# Side-chain preferences at a nanobody interface with Mce3R

The target is the transcriptional repressor Mce3R from Gammaproteobacteria.

Target sequence: MHKKVDTKVEEKRVRSKSEEKRSQIIDAAGALFITDGFEKVSMEQIAKSAGVSKQTVYSHFGNKQLLFTAAIDCKCEEYDLAPNKIKQPMGCEEYLSLFSQQLSSLLISEDAIGMFRACISGAGQSEVSKLFWEAGPGKIRRQLRVYLEEQSKLGILCIENIDTAAAQLMSMIVCETQFQSLIGLPQSKSTEELKQYATQCAQLFYKAYRC

Starting nanobody, numbered sequentially along the chain: EVQLVESGGGLVQPGGSLRLSCAASGRIDDFDAMAWYRQAPGKGRELVAGIIGEEITNYADSVKGRFTISRDNAKNTLYLQMNSLRPEDTAVYYCAAAEYFSAILWDSDEKRYDYWGQGTLVTVSS

Co-folded model of the target and the binder:
Amino acid sequence: MHKKVDTKVEEKRVRSKSEEKRSQIIDAAGALFITDGFEKVSMEQIAKSAGVSKQTVYSHFGNKQLLFTAAIDCKCEEYDLAPNKIKQPMGCEEYLSLFSQQLSSLLISEDAIGMFRACISGAGQSEVSKLFWEAGPGKIRRQLRVYLEEQSKLGILCIENIDTAAAQLMSMIVCETQFQSLIGLPQSKSTEELKQYATQCAQLFYKAYRC
Amino acid sequence: EVQLVESGGGLVQPGGSLRLSCAASGRIDDFDAMAWYRQAPGKGRELVAGIIGEEITNYADSVKGRFTISRDNAKNTLYLQMNSLRPEDTAVYYCAAAEYFSAILWDSDEKRYDYWGQGTLVTVSS
């Protein structure tokens, strides 16, 4: 089946207002999920915090799981990690360096640390951990895997196991600094030092997998 | 190119059940989201059910409690289990997928899906 081409004209006024309400709801939900945890937060609390009706929240998101996913996705999208967000003509090594720097920055951000802590605190409640993984780390890993597969098809990278390669890069970027932040230690590395480390991870990865 | 092929459609009596399958030529776990849409004669296409990952689902109000969307990455297949079928469920059912999908903008907008199957006909009739 061929990709469907959409020729419909843009509906600016209605969509702009709707997008503002969705953003308000997402922001309120994210803050509450970090503070109170997934299980304790209700759609009514989110609606009240966002200044909208409960019906409005359900109309935009359908259920709490989708809203949780959107809150995580919103944070991740601030860092432009998806390959389709990075326009060509960026080369493979440059892309891996940028991805690594951006992922490093996301992993130590206040909101990300808050969400990780919330998920750790709720460990043993499989729903929240599975949802977090699928909306955040798992999604980012999948998107990286798709990029790596494309680069392998182009003959730029030579990878026997794409899943393993994606996990290797992400694991290198998840470093001691994130762990220290999770347990409440002050951040000891500057932004520049973290970017340099991430770039070194990308360089090591590229050297190992380039054809 | 990615290809999606639906199967499992057919004729069924009201109250009956069907299970639709959608096989992909690529890995389905390479997609952020997948969905089932349907188009009844003389009507536009409408979302039936969507799934992000394996667990994050949404359903049209008309099918909640009767239909279940799922994906099995090991079998590389998207499913739609349809129970308690009604004549108004008669439609061509389409499988759709997106490699990059933002839950921030989740809605029934079919423009968010780049890959579509050819459809499978479901007829609910005595």
């Amino acid at each position: 089946m061929h990709k469907k081409v959409d020729t419909k004209v843009e509906e600016k006024r209605v969509r702009s207002k709707s997008e503002e309400k969705r953003s308000q709801i997402i922001d309120a939900a994210g803050a509450l999920f970090i503070t109170d945890g997934f299980e304790k937060v209700s759609m009514e609390q989110i609606a009240k915090s966002a200044g909208v009706s409960k019906q409005t929240v359900y109309s935009h998101f359908g259920n709490k799981q989708l809203l949780f996913t959107a809150a995580i996705d919103c944070k991740c999208e601030e860092y432009d990690l998806a390959p389709n967000k990075i326009k060509q003509p960026m080369g493979c090594e440059e892309y891996l360096s940028l991805f690594s720097q951006q992922l490093s920055s996301l992993l130590i951000s206040e909101d990300a640390i808050g969400m990780f802590r919330a998920c750790i605190s709720g460990a043993g409640q499989s729903e929240v951990s599975k949802l977090f993984w699928e909306a955040g780390p798992g999604k980012i890993r999948r998107q990286l895997r798709v990029y790596l597969e494309e680069q392998s098809k182009l003959g730029i990278l030579c990878i026997e196991n794409i899943d393993t390669a994606a996990a290797q890069l992400m694991s290198m970027i998840v470093c001691e600094t994130q762990f220290q932040s999770l347990i409440g230690l002050p951040q000891s590395k500057s932004t520049e030092e973290l970017k340099q480390y991430a770039t070194q991870c990308a360089q090591l990865f590229y050297k190992a997998y380039r054809c | 190119e990615v290809q999606l092929v639906e199967s499992g459609g057919g004729l069924v009596q009201p109250g009956g059940s069907l299970r639709l399958s959608c096989a992909a030529s690529g890995r389905i776990d390479d997609f952020d989201a997948m969905a089932w849409y349907r188009q009844a004669p003389g009507k536009g296409r409408e979302l039936v059910a969507g799934i992000i990952g394996e667990e994050i689902t949404n359903y049209a109000d008309s099918v909640k409690g009767r239909f279940t969307i799922s994906r099995d990455n090991a079998k590389n297949t998207l499913y739609l289990q349809m129970n308690s079928l009604r004549p108004e469920d008669t439609a061509v059912y389409y499988c759709a997928a997106a490699e990059y999908f933002s839950a921030i903008l989740w809605d029934s907008d079919e423009k968010r899906y780049d890959y579509w199957g050819q459809g499978t006909l479901v007829t609910v009739s005595s």

All structures and effects on binding described here are computed, and none is measured.

## CDR2 and CDR1 along target residues K130 to E149

The first trial swaps E to S at position 55 in the binder's CDR2, and the variant is predicted to bind more tightly. The glutamate lies against target K130 and E134, bringing like charges together. Serine keeps the backbone hydrogen bond to E134 and adds one through its hydroxyl, so repulsion probably gives way to attraction. This variant becomes the working design.

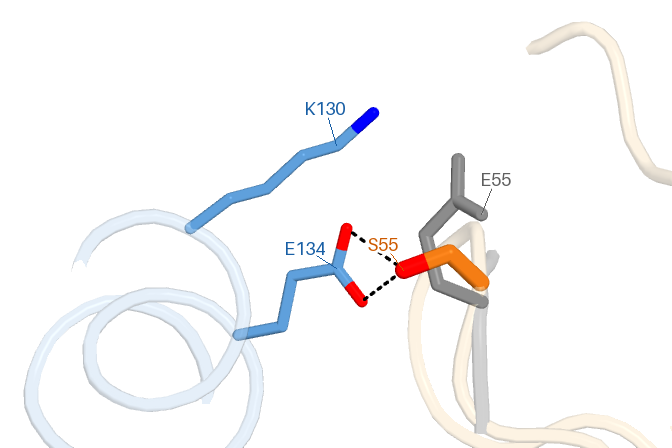
E to S at position 55 near target K130 and E134, with the old side chain gray, the new one orange and target residues blue. Dashes in these pictures mark polar contacts in a single prediction; the text follows the consensus of the predictions, so the two can differ.

Swapping D to H at position 30 in CDR1 leaves predicted binding about the same. Aspartate forms a salt bridge with target R145 and touches V146, but sits near the acidic E149. Histidine rests against these same residues and hydrogen bonds to E149, which may offset the lost bridge. The working design keeps D30.

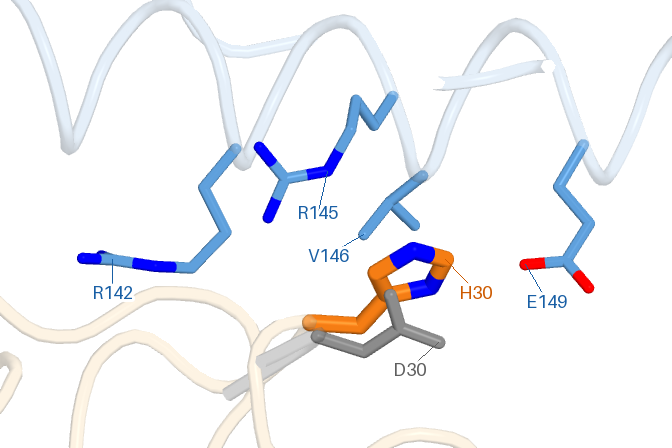
D to H at position 30, with target R145, V146 and E149.

With I to L at position 56 in CDR2, the modelled interface deteriorates. Isoleucine spans target L66, T69, L131, E134 and A135, whereas leucine reaches only L66 and T69. Binder E54 also loses its backbone hydrogen bond to target E134. Since the side chains are isomers, the point of branching seems to decide the fit, and I56 stays.

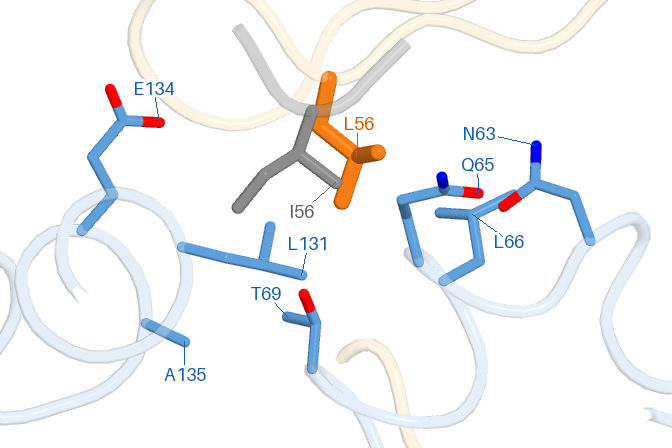
I to L at position 56, with target L66, T69, L131, E134 and A135.

## CDR3 and CDR1 around target A70 and R142

The swap of A to G at position 103 in CDR3 brings a large predicted loss. Alanine nestles against target T69 and A70 while its backbone bonds to D73. With glycine, the nanobody cannot be placed reliably, perhaps because removing the methyl group both leaves a gap and loosens the loop. A103 is retained.

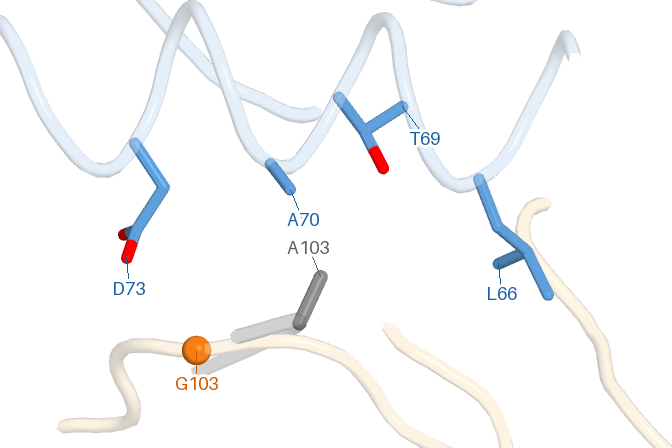
A to G at position 103, with target T69, A70 and D73.

Changing F to Y at position 31 in CDR1 is predicted to weaken binding greatly. Phenylalanine only grazes target R142, yet the tyrosine variant has no dependable binding arrangement. The contacts do not explain this, although the site may lack room or a partner for the added hydroxyl. The swap is dropped.

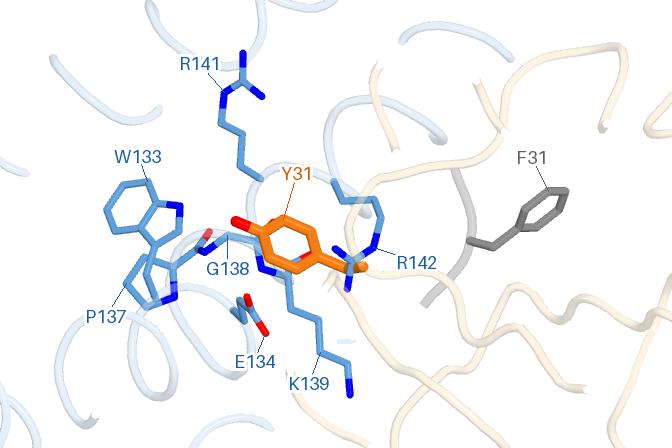
F to Y at position 31, laid onto the earlier design's pose, with target W133, P137, G138 and R142.

A variant carrying Y to H at position 100 in CDR3 is predicted to bind more weakly. Tyrosine lies against target P83 and Q143, while histidine meets P83 and N84. The smaller, more polar ring plausibly covers this patch less well, so Y100 remains.

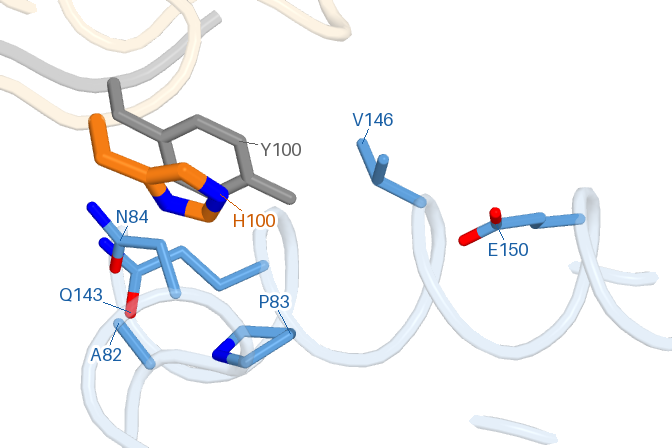
Y to H at position 100, with target P83, N84 and Q143.

On swapping D to W at position 32 in CDR1, the modelled interface deteriorates sharply. Aspartate touches target K139, pairs with the charge of R142 and hydrogen bonds to Q143. Tryptophan yields no trustworthy model of the complex, suggesting that a bulky neutral ring is ill suited to this basic, polar site. D32 is kept.

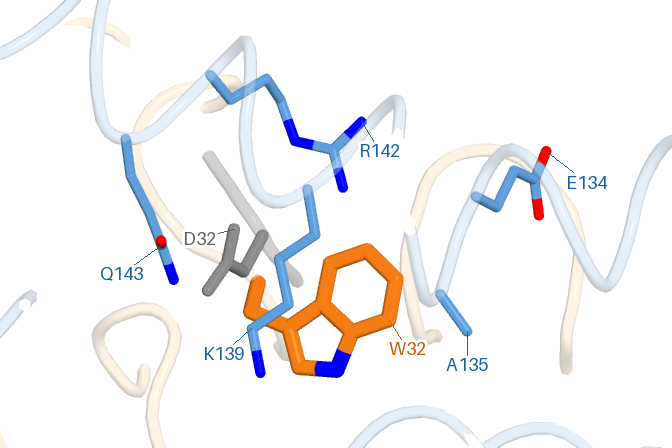
D to W at position 32, with target K139, R142 and Q143.

## Around target arginines R22 and R145

The swap of L to Y at position 105 in CDR3 gives a predicted gain. Both side chains lean on target R22, so the direct contacts leave the difference unexplained. Elsewhere, binder I104 gains a backbone hydrogen bond to target R22 and binder D32 a salt bridge to target K139, while some packing is lost. The ring may help seat the loop, and Y105 joins the working design.

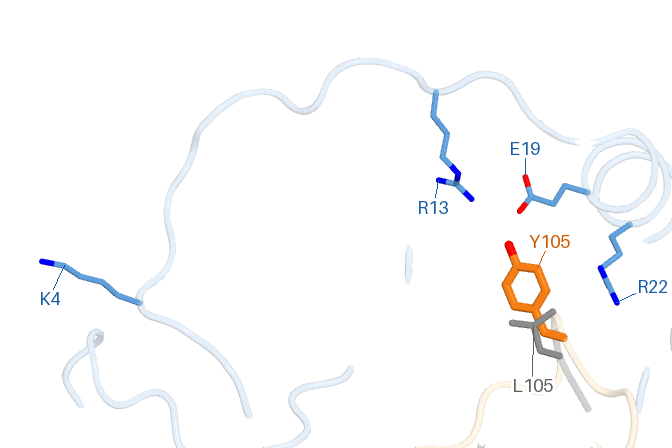
L to Y at position 105, with target E19 and R22.

Exchanging D to M at position 30 makes no appreciable difference to predicted binding. Methionine merely skims target R142, R145, V146 and E149. Attraction to R145 and repulsion from E149 disappear together and may roughly cancel, consistent with the histidine trial. Aspartate again stays.

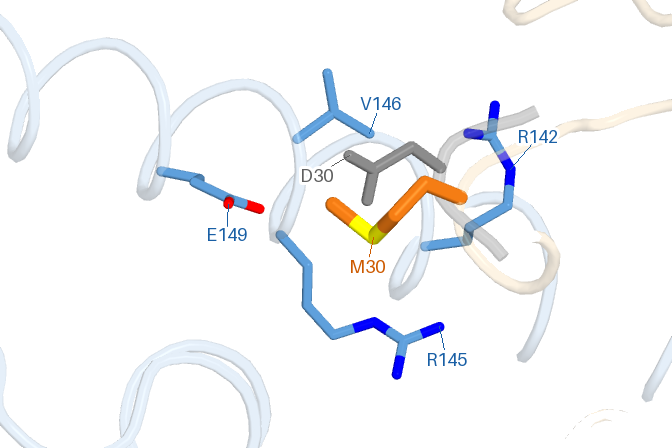
D to M at position 30, with target R142, R145, V146 and E149.

Swapping D to L at position 107 in CDR3 is predicted to strengthen binding. Leucine gives up a salt bridge with target R22 and settles against target L66, while the backbones of binder A103 and Y105 gain hydrogen bonds to R22. The likely benefit is a hydrophobic contact together with an arginine freed to engage the loop. L107 is carried forward.

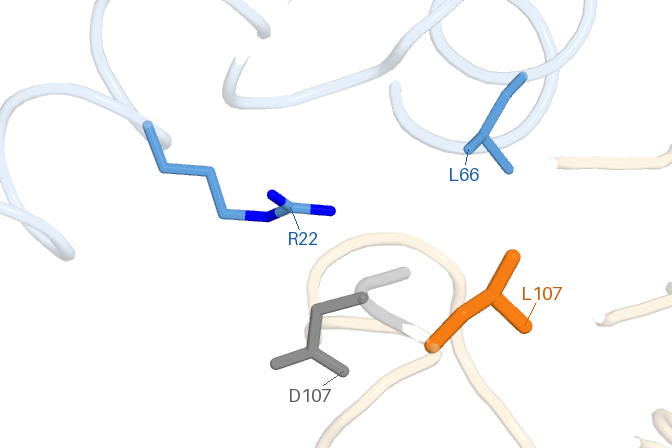
D to L at position 107, with target R22 and L66.

## Acidic binder residues facing target R145 and E134

With D to S at position 29 in CDR1, predicted binding holds steady. Aspartate makes a salt bridge and a backbone hydrogen bond with target R145, which serine scarcely reaches. These bonds appear to add little overall, as is common where water competes for charged groups. The working design retains D29.

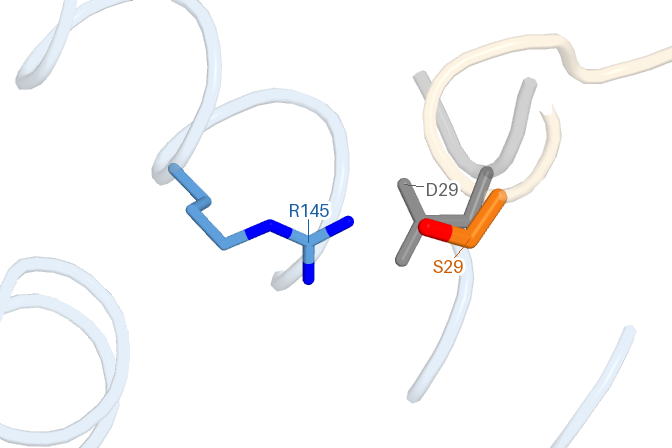
D to S at position 29, with target R145.

The trial of E to Y at position 54 in CDR2 is predicted to be neutral. Tyrosine removes a negative charge near target E134 and makes a backbone hydrogen bond to it. Relieving a like-charge pair thus brings no automatic benefit, and E54 is left in place.

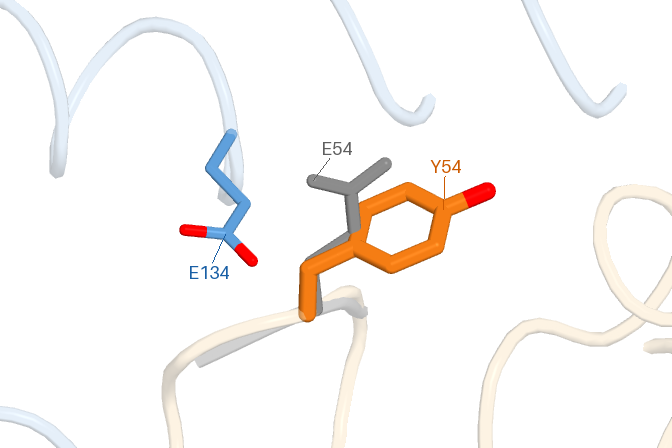
E to Y at position 54, with target E134.

## The CDR3 loop beside target R22 and L66

Changing L to R at position 107 causes a large predicted loss. Arginine abandons target L66 and only brushes target S59, and binder A103 loses its backbone bond to target R22. A positive charge may be unwelcome near R22, and neither charged residue tried here reproduces leucine's hydrophobic contact. Leucine stays.

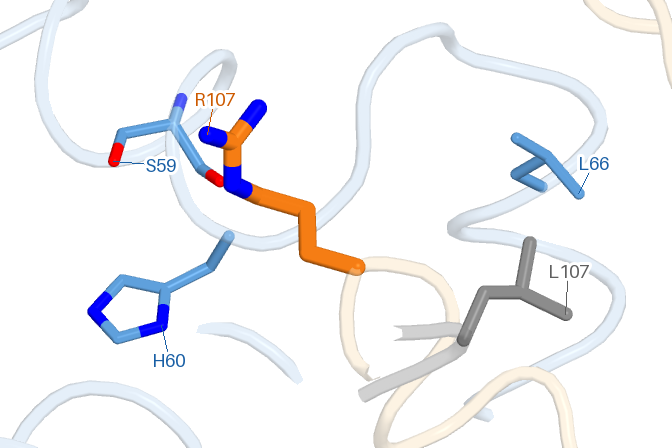
L to R at position 107, with target S59, H60 and L66.

The variant with R to G at position 112 in CDR3 is predicted to bind far more weakly. Neither residue contacts the target consistently, yet the nanobody shifts, and binder A103 loses its hold on target R22 and T69. R112 may support the loop's shape in a way flexible glycine cannot, and it is retained.

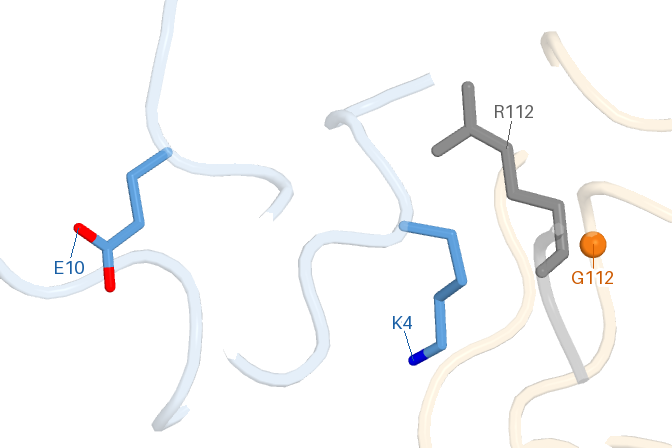
R to G at position 112, with target K4 and E10.

Swapping A to Q at position 103 is predicted to weaken binding. Glutamine preserves alanine's contacts and adds hydrogen bonds to target T69 and the A70 backbone. In CDR2, however, binder I56 leaves target L66 and binder T57 loses its backbone bond to target N63. Taken with the glycine trial, this suggests a space sized for a methyl group, and alanine remains.

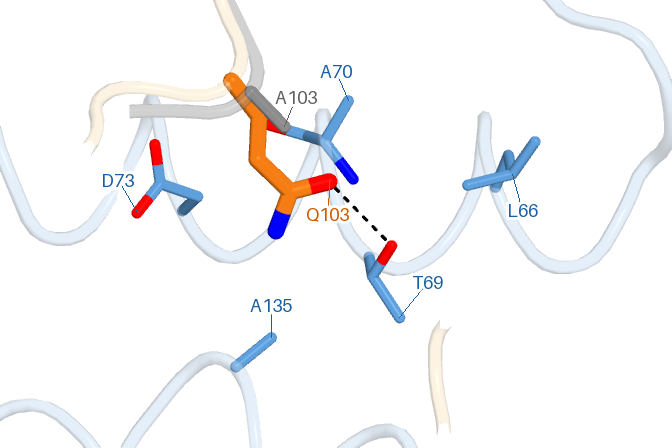
A to Q at position 103, with target L66, T69, A70 and D73.

After the swap of W to S at position 106 in CDR3, predicted binding is essentially unchanged. Tryptophan rests on target R22 and H60, whereas serine makes only glancing contact with R22. The large ring therefore seems dispensable, though the working design keeps it.

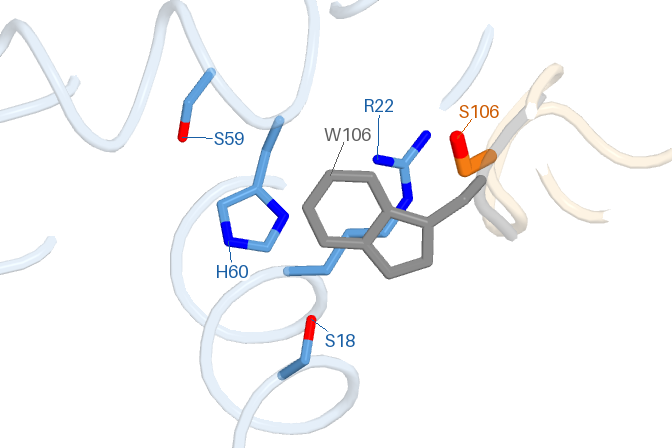
W to S at position 106, with target R22 and H60.

## The basic sites at target R142 and R22

Swapping D to E at position 32 produces neither a predicted gain nor a loss. Glutamate maintains the salt bridge with target R142 and the hydrogen bond to Q143, adding packing and a bridge to K139. Set beside the tryptophan trial, this suggests that the acidic group matters more than its exact reach. D32 stays.

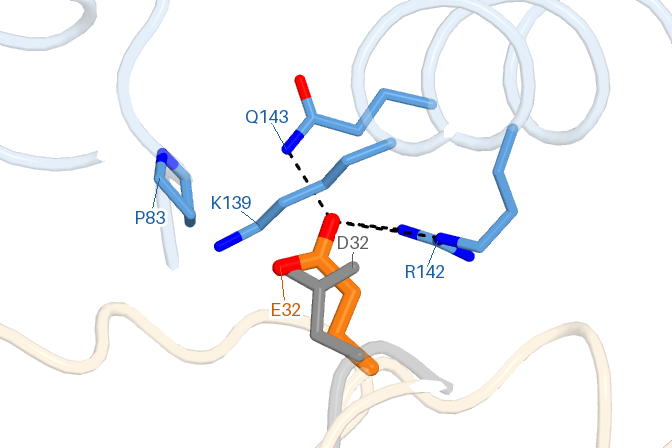
D to E at position 32, with target K139, R142 and Q143.

With Y to W at position 105, the modelled interface deteriorates. Both residues bond to target R22 through their backbone. Binder S102 loses its packing against target D73 while binder Y100 gains a hydrogen bond to target E77, an exchange that offers no clear explanation. Tyrosine is kept.

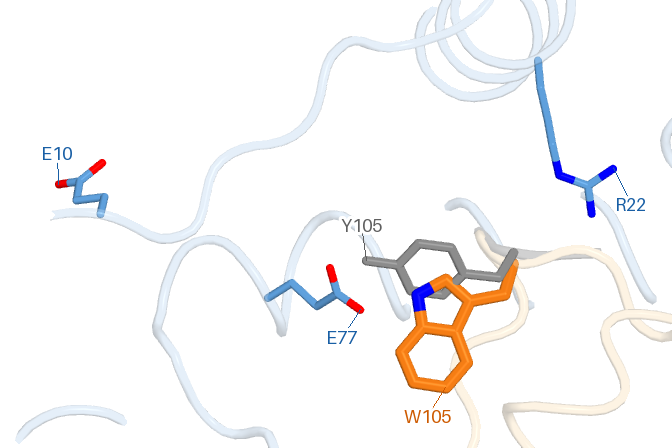
Y to W at position 105, with target E10, R22 and E77.

## The interface as a whole

The best design of the series carries E to S at position 55, L to Y at position 105 and D to L at position 107. It is predicted to bind far more tightly than the starting nanobody, and its interface is modelled with confidence.

Final sequence: EVQLVESGGGLVQPGGSLRLSCAASGRIDDFDAMAWYRQAPGKGRELVAGIIGESITNYADSVKGRFTISRDNAKNTLYLQMNSLRPEDTAVYYCAAAEYFSAIYWLSDEKRYDYWGQGTLVTVSS

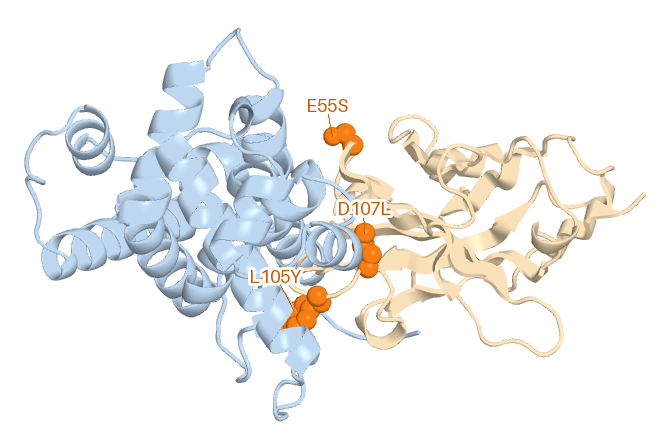
The final complex, with the target pale blue, the binder pale orange and side chains that differ from the start as orange spheres.

The predictions favor a binder whose CDR3 backbone, from positions 103 to 105, hydrogen bonds to target R22. Around that anchor they prefer alanine at 103 against target T69 and A70, leucine at 107 against target L66, and tyrosines at 100 and 105. Binder I104 lies against target I26, D73, C74 and E77, but no trial tests it. In CDR2 they favor a small, neutral hydrogen-bonding residue at 55 beside target E134, and isoleucine at 56 between target L66 and L131. In CDR1, either acidic residue at 32 suits target R142 and Q143.

Binder positions 29, 30, 54 and 106 tolerate the swaps tried. The predictions disfavor an acid at 55, leucine at 56, histidine at 100, either charge at 107, tryptophan at 32 or 105, and shrinking or enlarging the side chain at 103. They also favor preserving binder F31 and R112, where the swaps tried bring large predicted losses even though these residues have little contact with the target.